# Mutating a minibinder against glycerol dehydrogenase

The target was glycerol dehydrogenase from Acidobacteriota: MKENPHLEHYPLAEKQRERLKTPSGLPFQEITLEAALQGKIKMSDLRVTAEALEIQAQLAENAGRPQLAANLRRAAELAGIPEDRIMAIYNALRPGRASQVELLELAHSLENEYQAPRCAMLLREAAKAYFEP

The starting binder was: SPYEKMAKILGRHFFGEDDFEEFIELLENDDDLKELLEKMDEAVVNGDEEKLVKLIIKAMKNHPKLGPIAGYRGSPFVILFMVVLLVEILKRS

The two are predicted to dock like this:
């Protein structure tokens, strides 16, 4: 009798991968370099759902990797954020690009407009690291 | 320095301590990976989504250690953007 259903994901995950589609409906098997060169792959085709990331976080906890689980849950927050917004955050974090106030305003937006408190905490840490002794 | 503090914060949040050290070693020892990540950063700055998609897929195929370290923690695009940002911060520290 099997006692840990989470450890059975290896064969199922491989079979599920063959049947999985991106949120845009593109089968994962079609995400190839050749298709990308032909312009058939969009950024949205590379996204993973928040549900998939939460499942992976639970597997990481069950495997005794709580820091990986925390990282996966922070990534799950990003899955719901428009890519233009993510690119704006990325550019603001580049050295010399944003003031401390601008980073804190982005953190506030992540927490209150996008329900992304783990990402907001990261931005607040970044603001301290750049601008405080 | 503030850049060293930032690199440690990003490393902790994206990789965990063991994976972060492995990623830094990979980056320091693989000039092709550095060049690829620099091209990704340029594509982000220029807003060239189509080029960025090609570069992300190329990185995942040619550098399979990126997958376990970073790639499945979200959109490969988001994770690779954060890796490129970390590389830029480390260059300044």
């Amino acid at each position: 009798m099997k006692e840990n259903p989470h450890l059975e994901h290896y064969p199922l995950a491989e079979k599920q991968r063959e049947r999985l589609k991106t949120p845009s409906g593109l089968p994962f098997q079609e995400i190839t370099l050749e298709a990308a060169l032909q312009g058939k792959i969009k950024m949205s085709d590379l996204r993973v759902t928040a549900e998939a990331l939460e499942i992976q976080a639970q597997l990481a906890e069950n495997a005794g990797r709580p820091q990986l689980a925390a990282n996966l849950r922070r990534a799950a927050e990003l899955a719901g954020i428009p890519e233009d917004r993510i690119m704006a955050i990325y550019n603001a974090l580049r050295p010399g690009r944003a003031s401390q106030v601008e980073l804190l305003e982005l953190a506030h937006s992540l927490e209150n407009e996008y329900q992304a408190p783990r990402c907001a905490m990261l931005l607040r840490e970044a603001a301290k690291a750049y601008f405080e002794p | 320095s503030p850049y060293e503090k930032m690199a440690k914060i990003l490393g902790r949040h994206f990789f965990g301590e063991d994976d972060f050290e492995e990623f830094i070693e990979l980056l320091e020892n693989d000039d092709d990976l550095k060049e690829l990540l620099e091209k990704m950063d340029e594509a982000v700055v220029n807003g060239d989504e189509e080029k960025l998609v090609k570069l992300i897929i190329k990185a995942m195929k040619n550098h399979p250690k990126l997958g376990p370290i970073a790639g499945y923690r979200g959109s490969p695009f988001v994770i690779l953007f954060m890796v490129v940002l970390l590389v830029e911060i480390l260059k300044r520290s």

Every structure and outcome here was computed, and none was measured.

## F81I and V84I

In binder helix 6, F81 rested on target M87 and Y90, while V84 grazed Y90. With both changed to isoleucine, the variant ranked worse than the starting design, which remained the incumbent. No reliable complex emerged, so the cause was unclear.

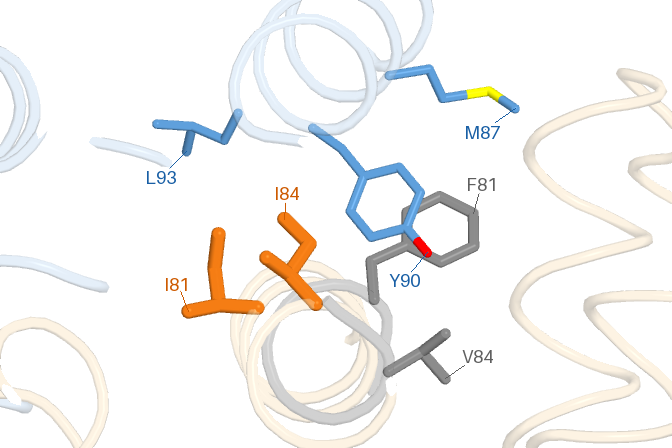
F81I and V84I overlaid on the starting pose, with old side chains gray, new ones orange, and target M87, Y90 and L93 blue. The close-ups each come from a single predicted structure, whose polar contacts are dashed; the text follows the consensus of the predictions, so the two can differ.

## F77Y and I89G

Binder F77 contacted target M43, and I89 contacted target P95. The mutations were predicted to diminish binding and left the binder's placement uncertain. A buried hydroxyl or a helix-loosening glycine could have been responsible.

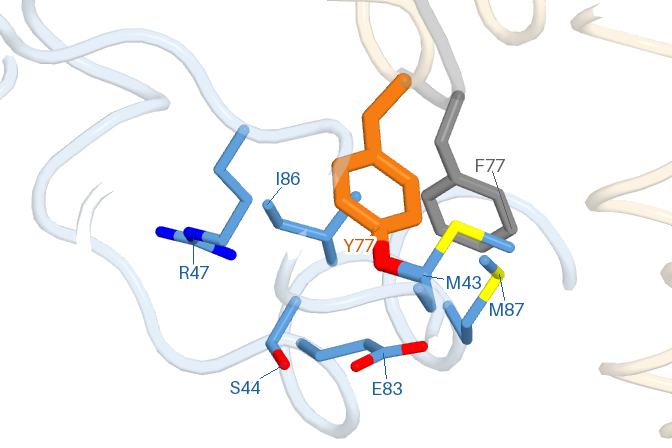
F77Y with target M43, R47 and I86.

## G16E and F81L

Binder loop residue G16 brushed target Q67 and N71, while F81 lay against target M87 and Y90. This variant ranked better and became the incumbent. E16 formed a salt bridge with target R65 and met L68; L81 only skimmed target I86 and Y90. The charge pair plausibly helped, though neither mutation was tested alone.

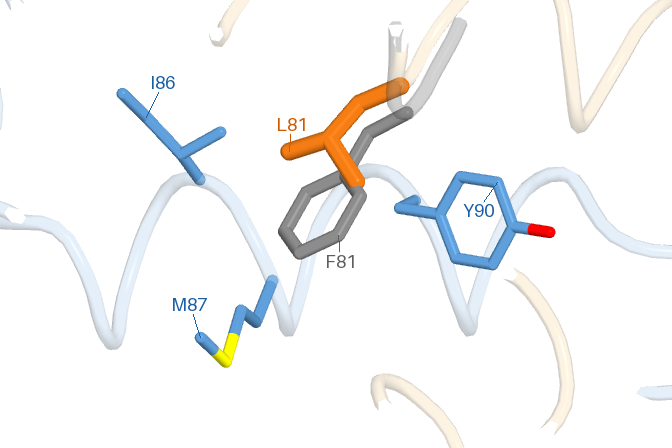
F81L with target I86, M87 and Y90.

## L81Y

Binder L81, lightly touching target I86 and Y90, became tyrosine. The ranking hardly moved, and leucine stayed. Y81 settled against target Y90, but binder E16 lost target L68 and binder F77 lost target L46, perhaps cancelling the gain.

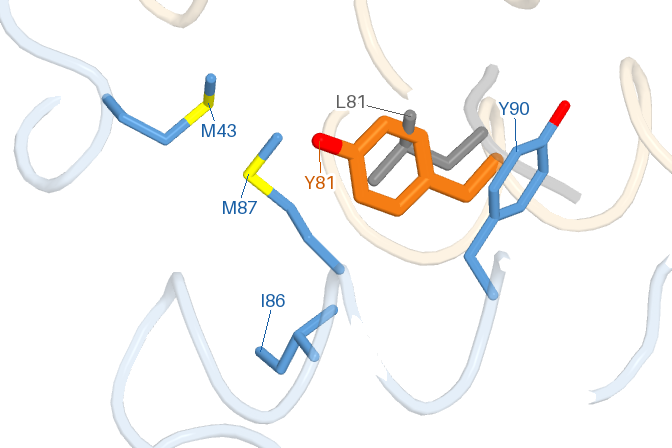
L81Y with target I86, M87 and Y90.

## Y3D and K61I

Binder Y3 leaned on target P95 and Y130, whereas K61 had no consistent partner. Predicted binding was about unchanged, and neither mutation was kept. D3 retained only faint contacts while I61 reached target L33, possibly an even trade.

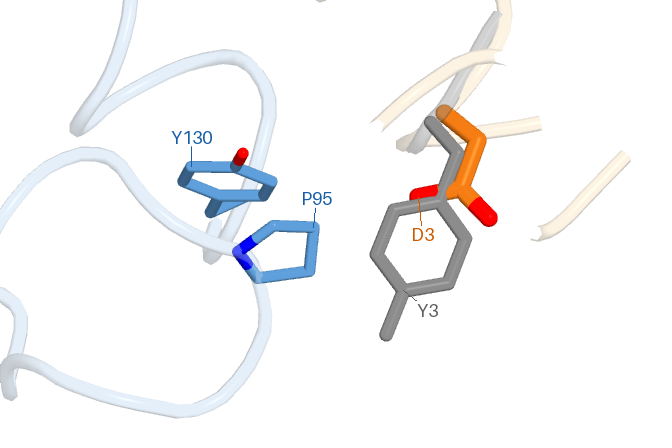
Y3D with target P95 and Y130.

## E49F and V53F

In binder helix 4, E49 touched target M43 and hydrogen-bonded to its backbone, while V53 sat among target I41, K42, M43 and L46. The variant ranked worse, with no dependable binding mode. Crowding or loss of the hydrogen bond may have contributed.

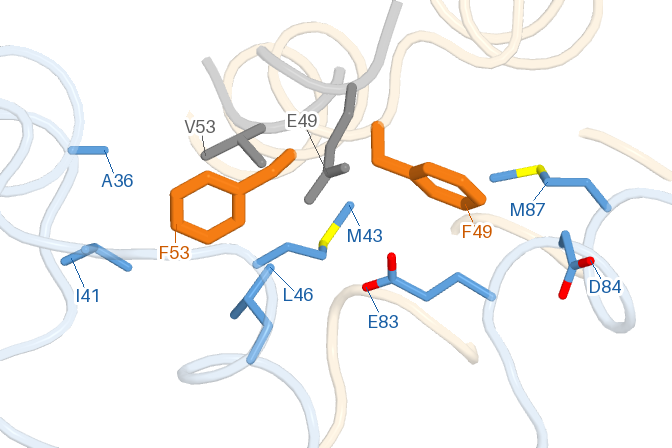
E49F and V53F with target I41, M43, L46 and M87.

## P2G, K5I and E49L

Binder P2, K5 and E49 contacted target Y130, A129 and M43, respectively. Replacing all three gave a variant that ranked far worse and could not be placed reliably. Leucine could not supply E49's hydrogen bond, but the helix 1 mutations might have mattered as much.

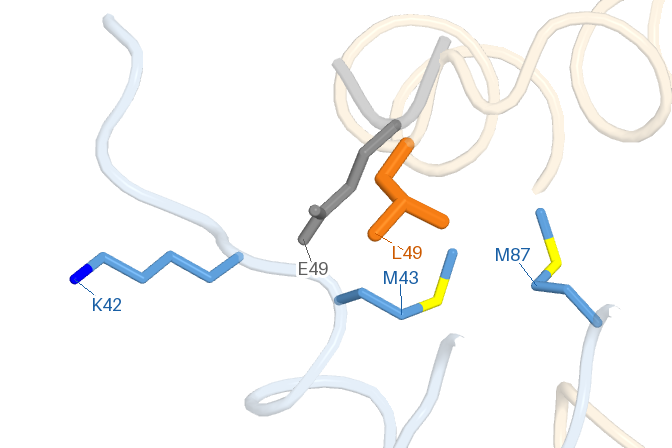
E49L with target K42, M43 and M87.

## F77V and E88A

Binder F77 met target M43, L46 and I86, and E88 grazed target Y90 and R94. The variant ranked about level with the incumbent, which stayed. V77 still reached M43 and L46, while A88 had no stable contact. A smaller nonpolar residue apparently sufficed at 77.

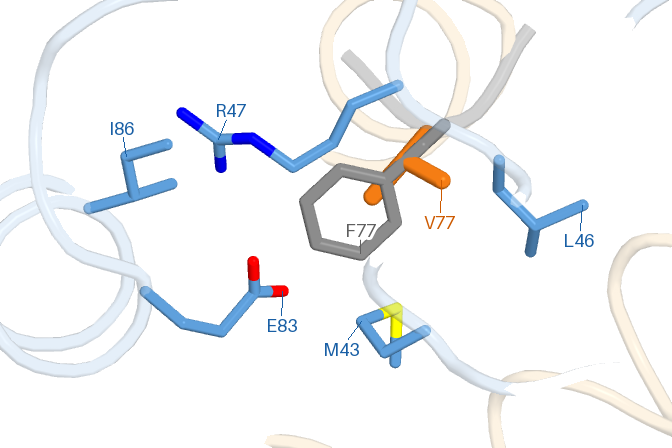
F77V with target M43, L46 and I86.

## K5M and R73I

Binder K5 lay against target A129, and loop residue R73 brushed target Q56. Together the mutations were predicted to diminish binding. The modelled complex was too uncertain to show why.

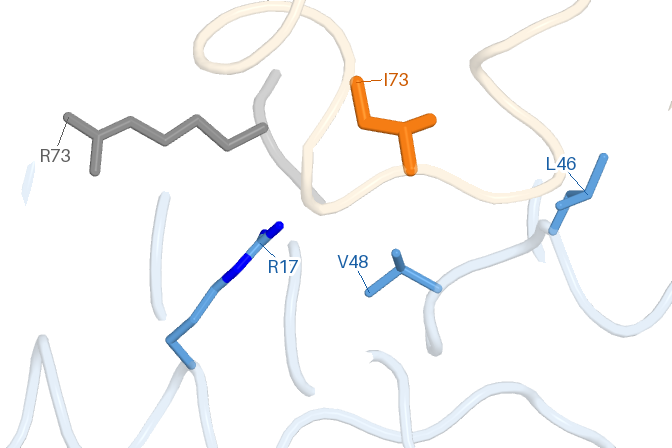
R73I overlaid on the incumbent's pose, with target R17, L46 and V48.

## H13M, V44N and L81I

Binder H13 hydrogen-bonded to target R74 and E125 and touched L122. Binder V44 covered target M87 and Y90, and L81 skimmed target I86 and Y90. This variant ranked worse and yielded no trustworthy pose. Polar asparagine may have suited the nonpolar patch poorly, though its effect was not isolated.

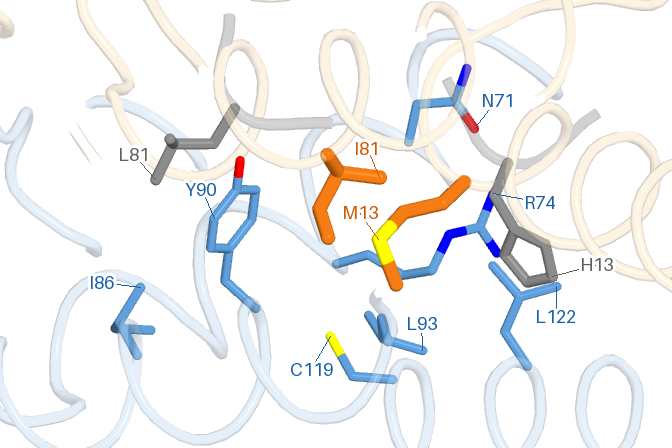
H13M and L81I with target R74, I86, Y90 and L122.

## H13L and L81H

Leucine replaced binder H13, the partner of target R74, L122 and E125, and histidine replaced L81 beside target I86 and Y90. Predicted binding diminished, and the binder's position was unresolved. Histidine may have been too polar at 81, or leucine a poor shape at 13.

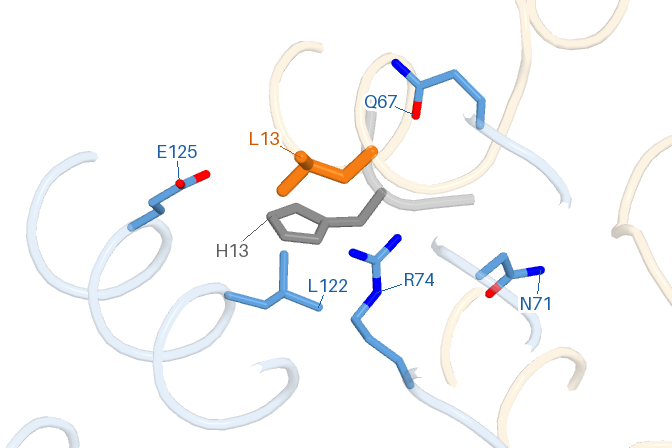
H13L with target R74, L122 and E125.

## H13A

Binder H13 alone was trimmed to alanine, removing its side-chain hydrogen bonds to target R74 and E125. The variant ranked better and took over as incumbent. A13 kept its backbone bond to target R74 and its contact with L122, and the backbones of binder R12 and A13 now bonded to target N71. A small side chain probably let helix 1 seat more favorably.

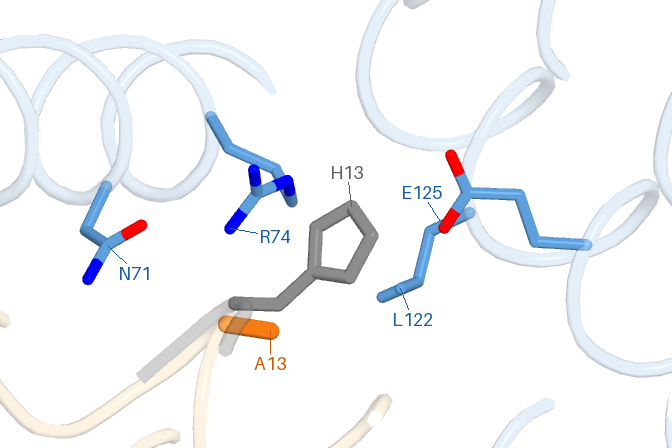
H13A with target N71, R74, L122 and E125.

## R73N and S75D

In the incumbent's loop, R73 now touched target L68 and L72, close to positively charged R65, and S75 bonded to target L46's backbone. The pair was predicted to boost binding and was carried forward. N73 lightly met target Q56, and D75 rested on target V48. Relief of repulsion between the arginines was a plausible reason.

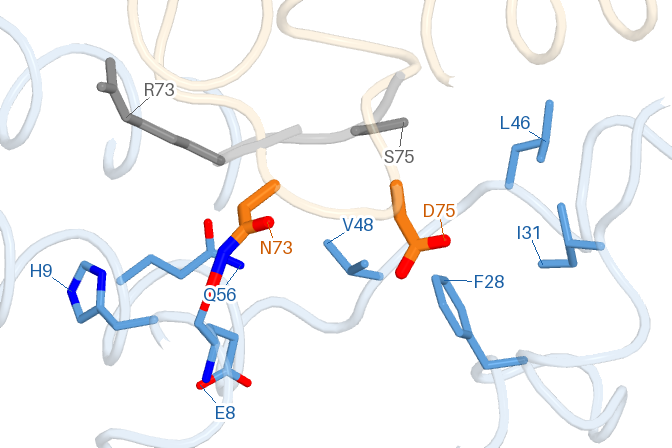
R73N and S75D with target L46, V48 and Q56.

## F14T, A70S and L85I

Binder F14 contacted target N71 and L122, A70 grazed target L68, and L85 nestled among target Y90, L93 and R94. The variant ranked far worse. T14 only brushed N71, and neither S70 nor I85 held a contact. Lost packing probably hurt, and β-branched threonine and isoleucine may have fitted their helices poorly.

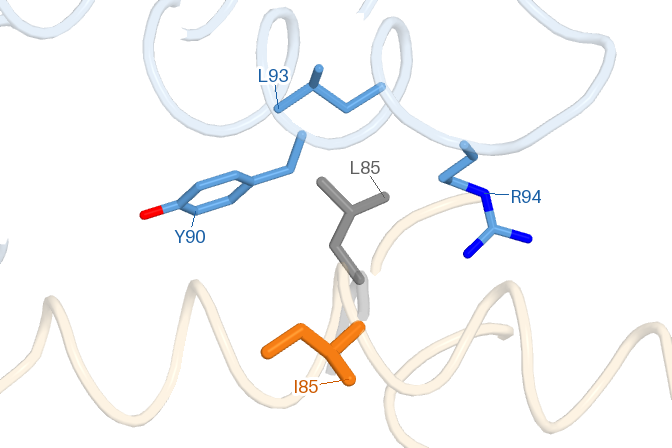
L85I with target Y90, L93 and R94.

## Y3N and N73R

Binder Y3 lay on target P95 and Y130, and N73 skimmed target Q56. These mutations were predicted to diminish binding. N3 made only weak contacts, while R73 regained target L68 and again approached R65. Since a similar loss at position 3 had been tolerated alongside K61I, renewed repulsion seemed the likelier cause.

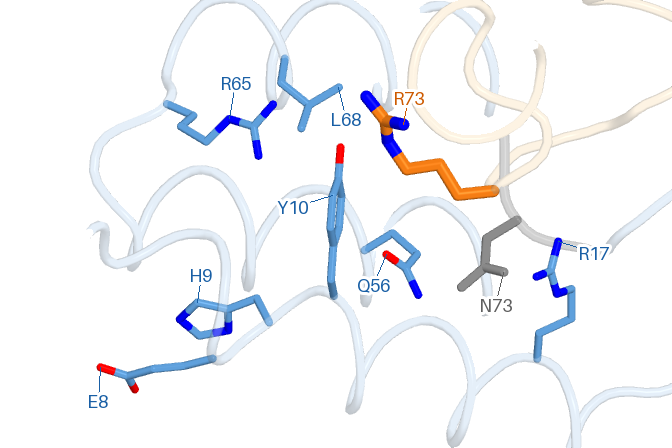
N73R with target Q56, R65 and L68.

## V53F and I69Y

Binder V53 sat against target I41, K42, M43 and L46, and I69 in helix 5 grazed target R65. This combination ranked worse. F53 kept those neighbors and added target A36, while Y69 found no steady partner. The contacts gave no clear explanation, although both variants containing V53F had lost ground.

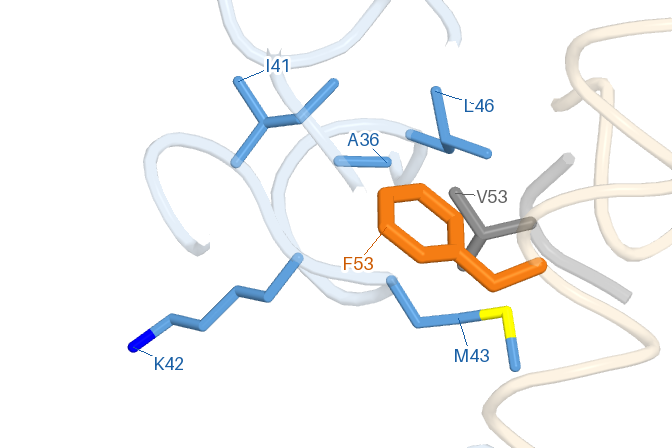
V53F with target A36, I41, M43 and L46.

## F14M, G74A and I89T

Binder F14 touched target N71 and L122, G74 brushed target F28, and I89 rested on target P95. Ranking better, this variant became the incumbent. A74 fitted against target Q56, whereas M14 only skimmed target Q67, L68 and N71, and T89 grazed target P95 and Y130. The added methyl group may have helped the loop pack, but no mutation could be credited alone.

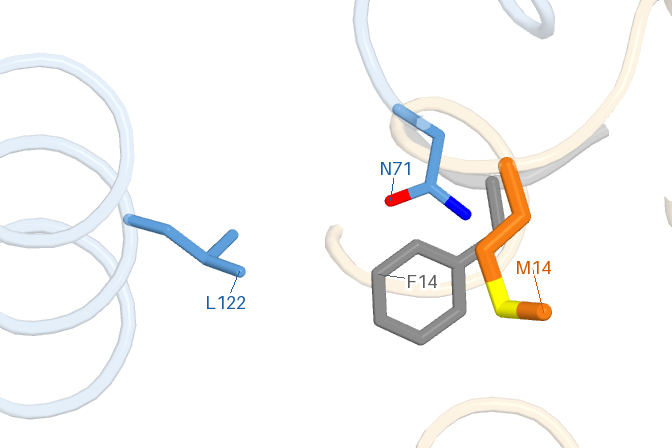
F14M with target N71 and L122.

## E49K and G67D

Binder E49 touched target M43 near negatively charged E83, while G67 had no consistent contact. The mutations were predicted to diminish binding greatly. Yet K49 formed a salt bridge with target D84 and met M87, and D67 paired with target R17. Elsewhere, binder K5 and E16 lost hydrogen bonds to the target backbone, so the new charge pairs may have come with an unfavorable shift.

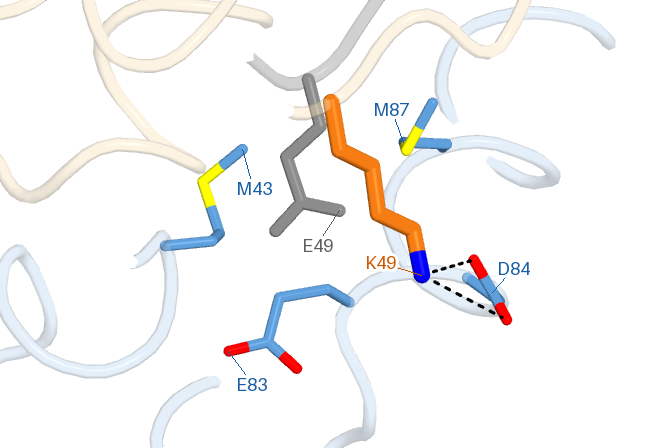
E49K with target M43, E83, D84 and M87.

## The resulting design

The best design carried H13A, F14M, G16E, R73N, G74A, S75D, F81L and I89T. It ranked far better than the start, with a confidently predicted interface.

Its sequence was: SPYEKMAKILGRAMFEEDDFEEFIELLENDDDLKELLEKMDEAVVNGDEEKLVKLIIKAMKNHPKLGPIAGYNADPFVILLMVVLLVETLKRS

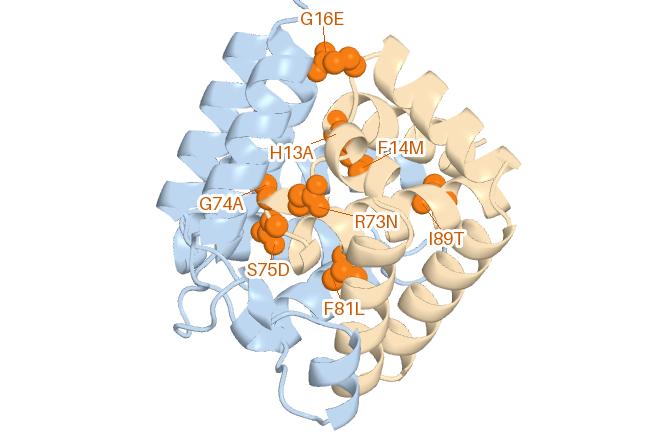
The final complex, with the target pale blue, the binder pale orange and the mutated side chains as orange spheres.

## What this target wanted

The predictions favored nonpolar packing on several target patches. Binder L52, V53, I56 and I57 covered the region around target I41, M43 and L46, joined by F77, where valine also served. Binder V44, L81, V84 and L85 surrounded target Y90, with tyrosine tolerated at 81, and binder P2, Y3 and M6 met target Y130.

Favored designs also placed acidic binder E16 and D19 near target R65, and D41 near target R94. They had a neutral residue at binder position 73, beside A74 and D75 in the best design, and a small one at 13, the only gain traced to a single mutation.

The predictions argued against restoring binder R73, enlarging V53 to phenylalanine, putting isoleucine at 81, disturbing L85 or replacing E49, even to gain a salt bridge. Each of those cautions came from combined mutations and therefore remained tentative.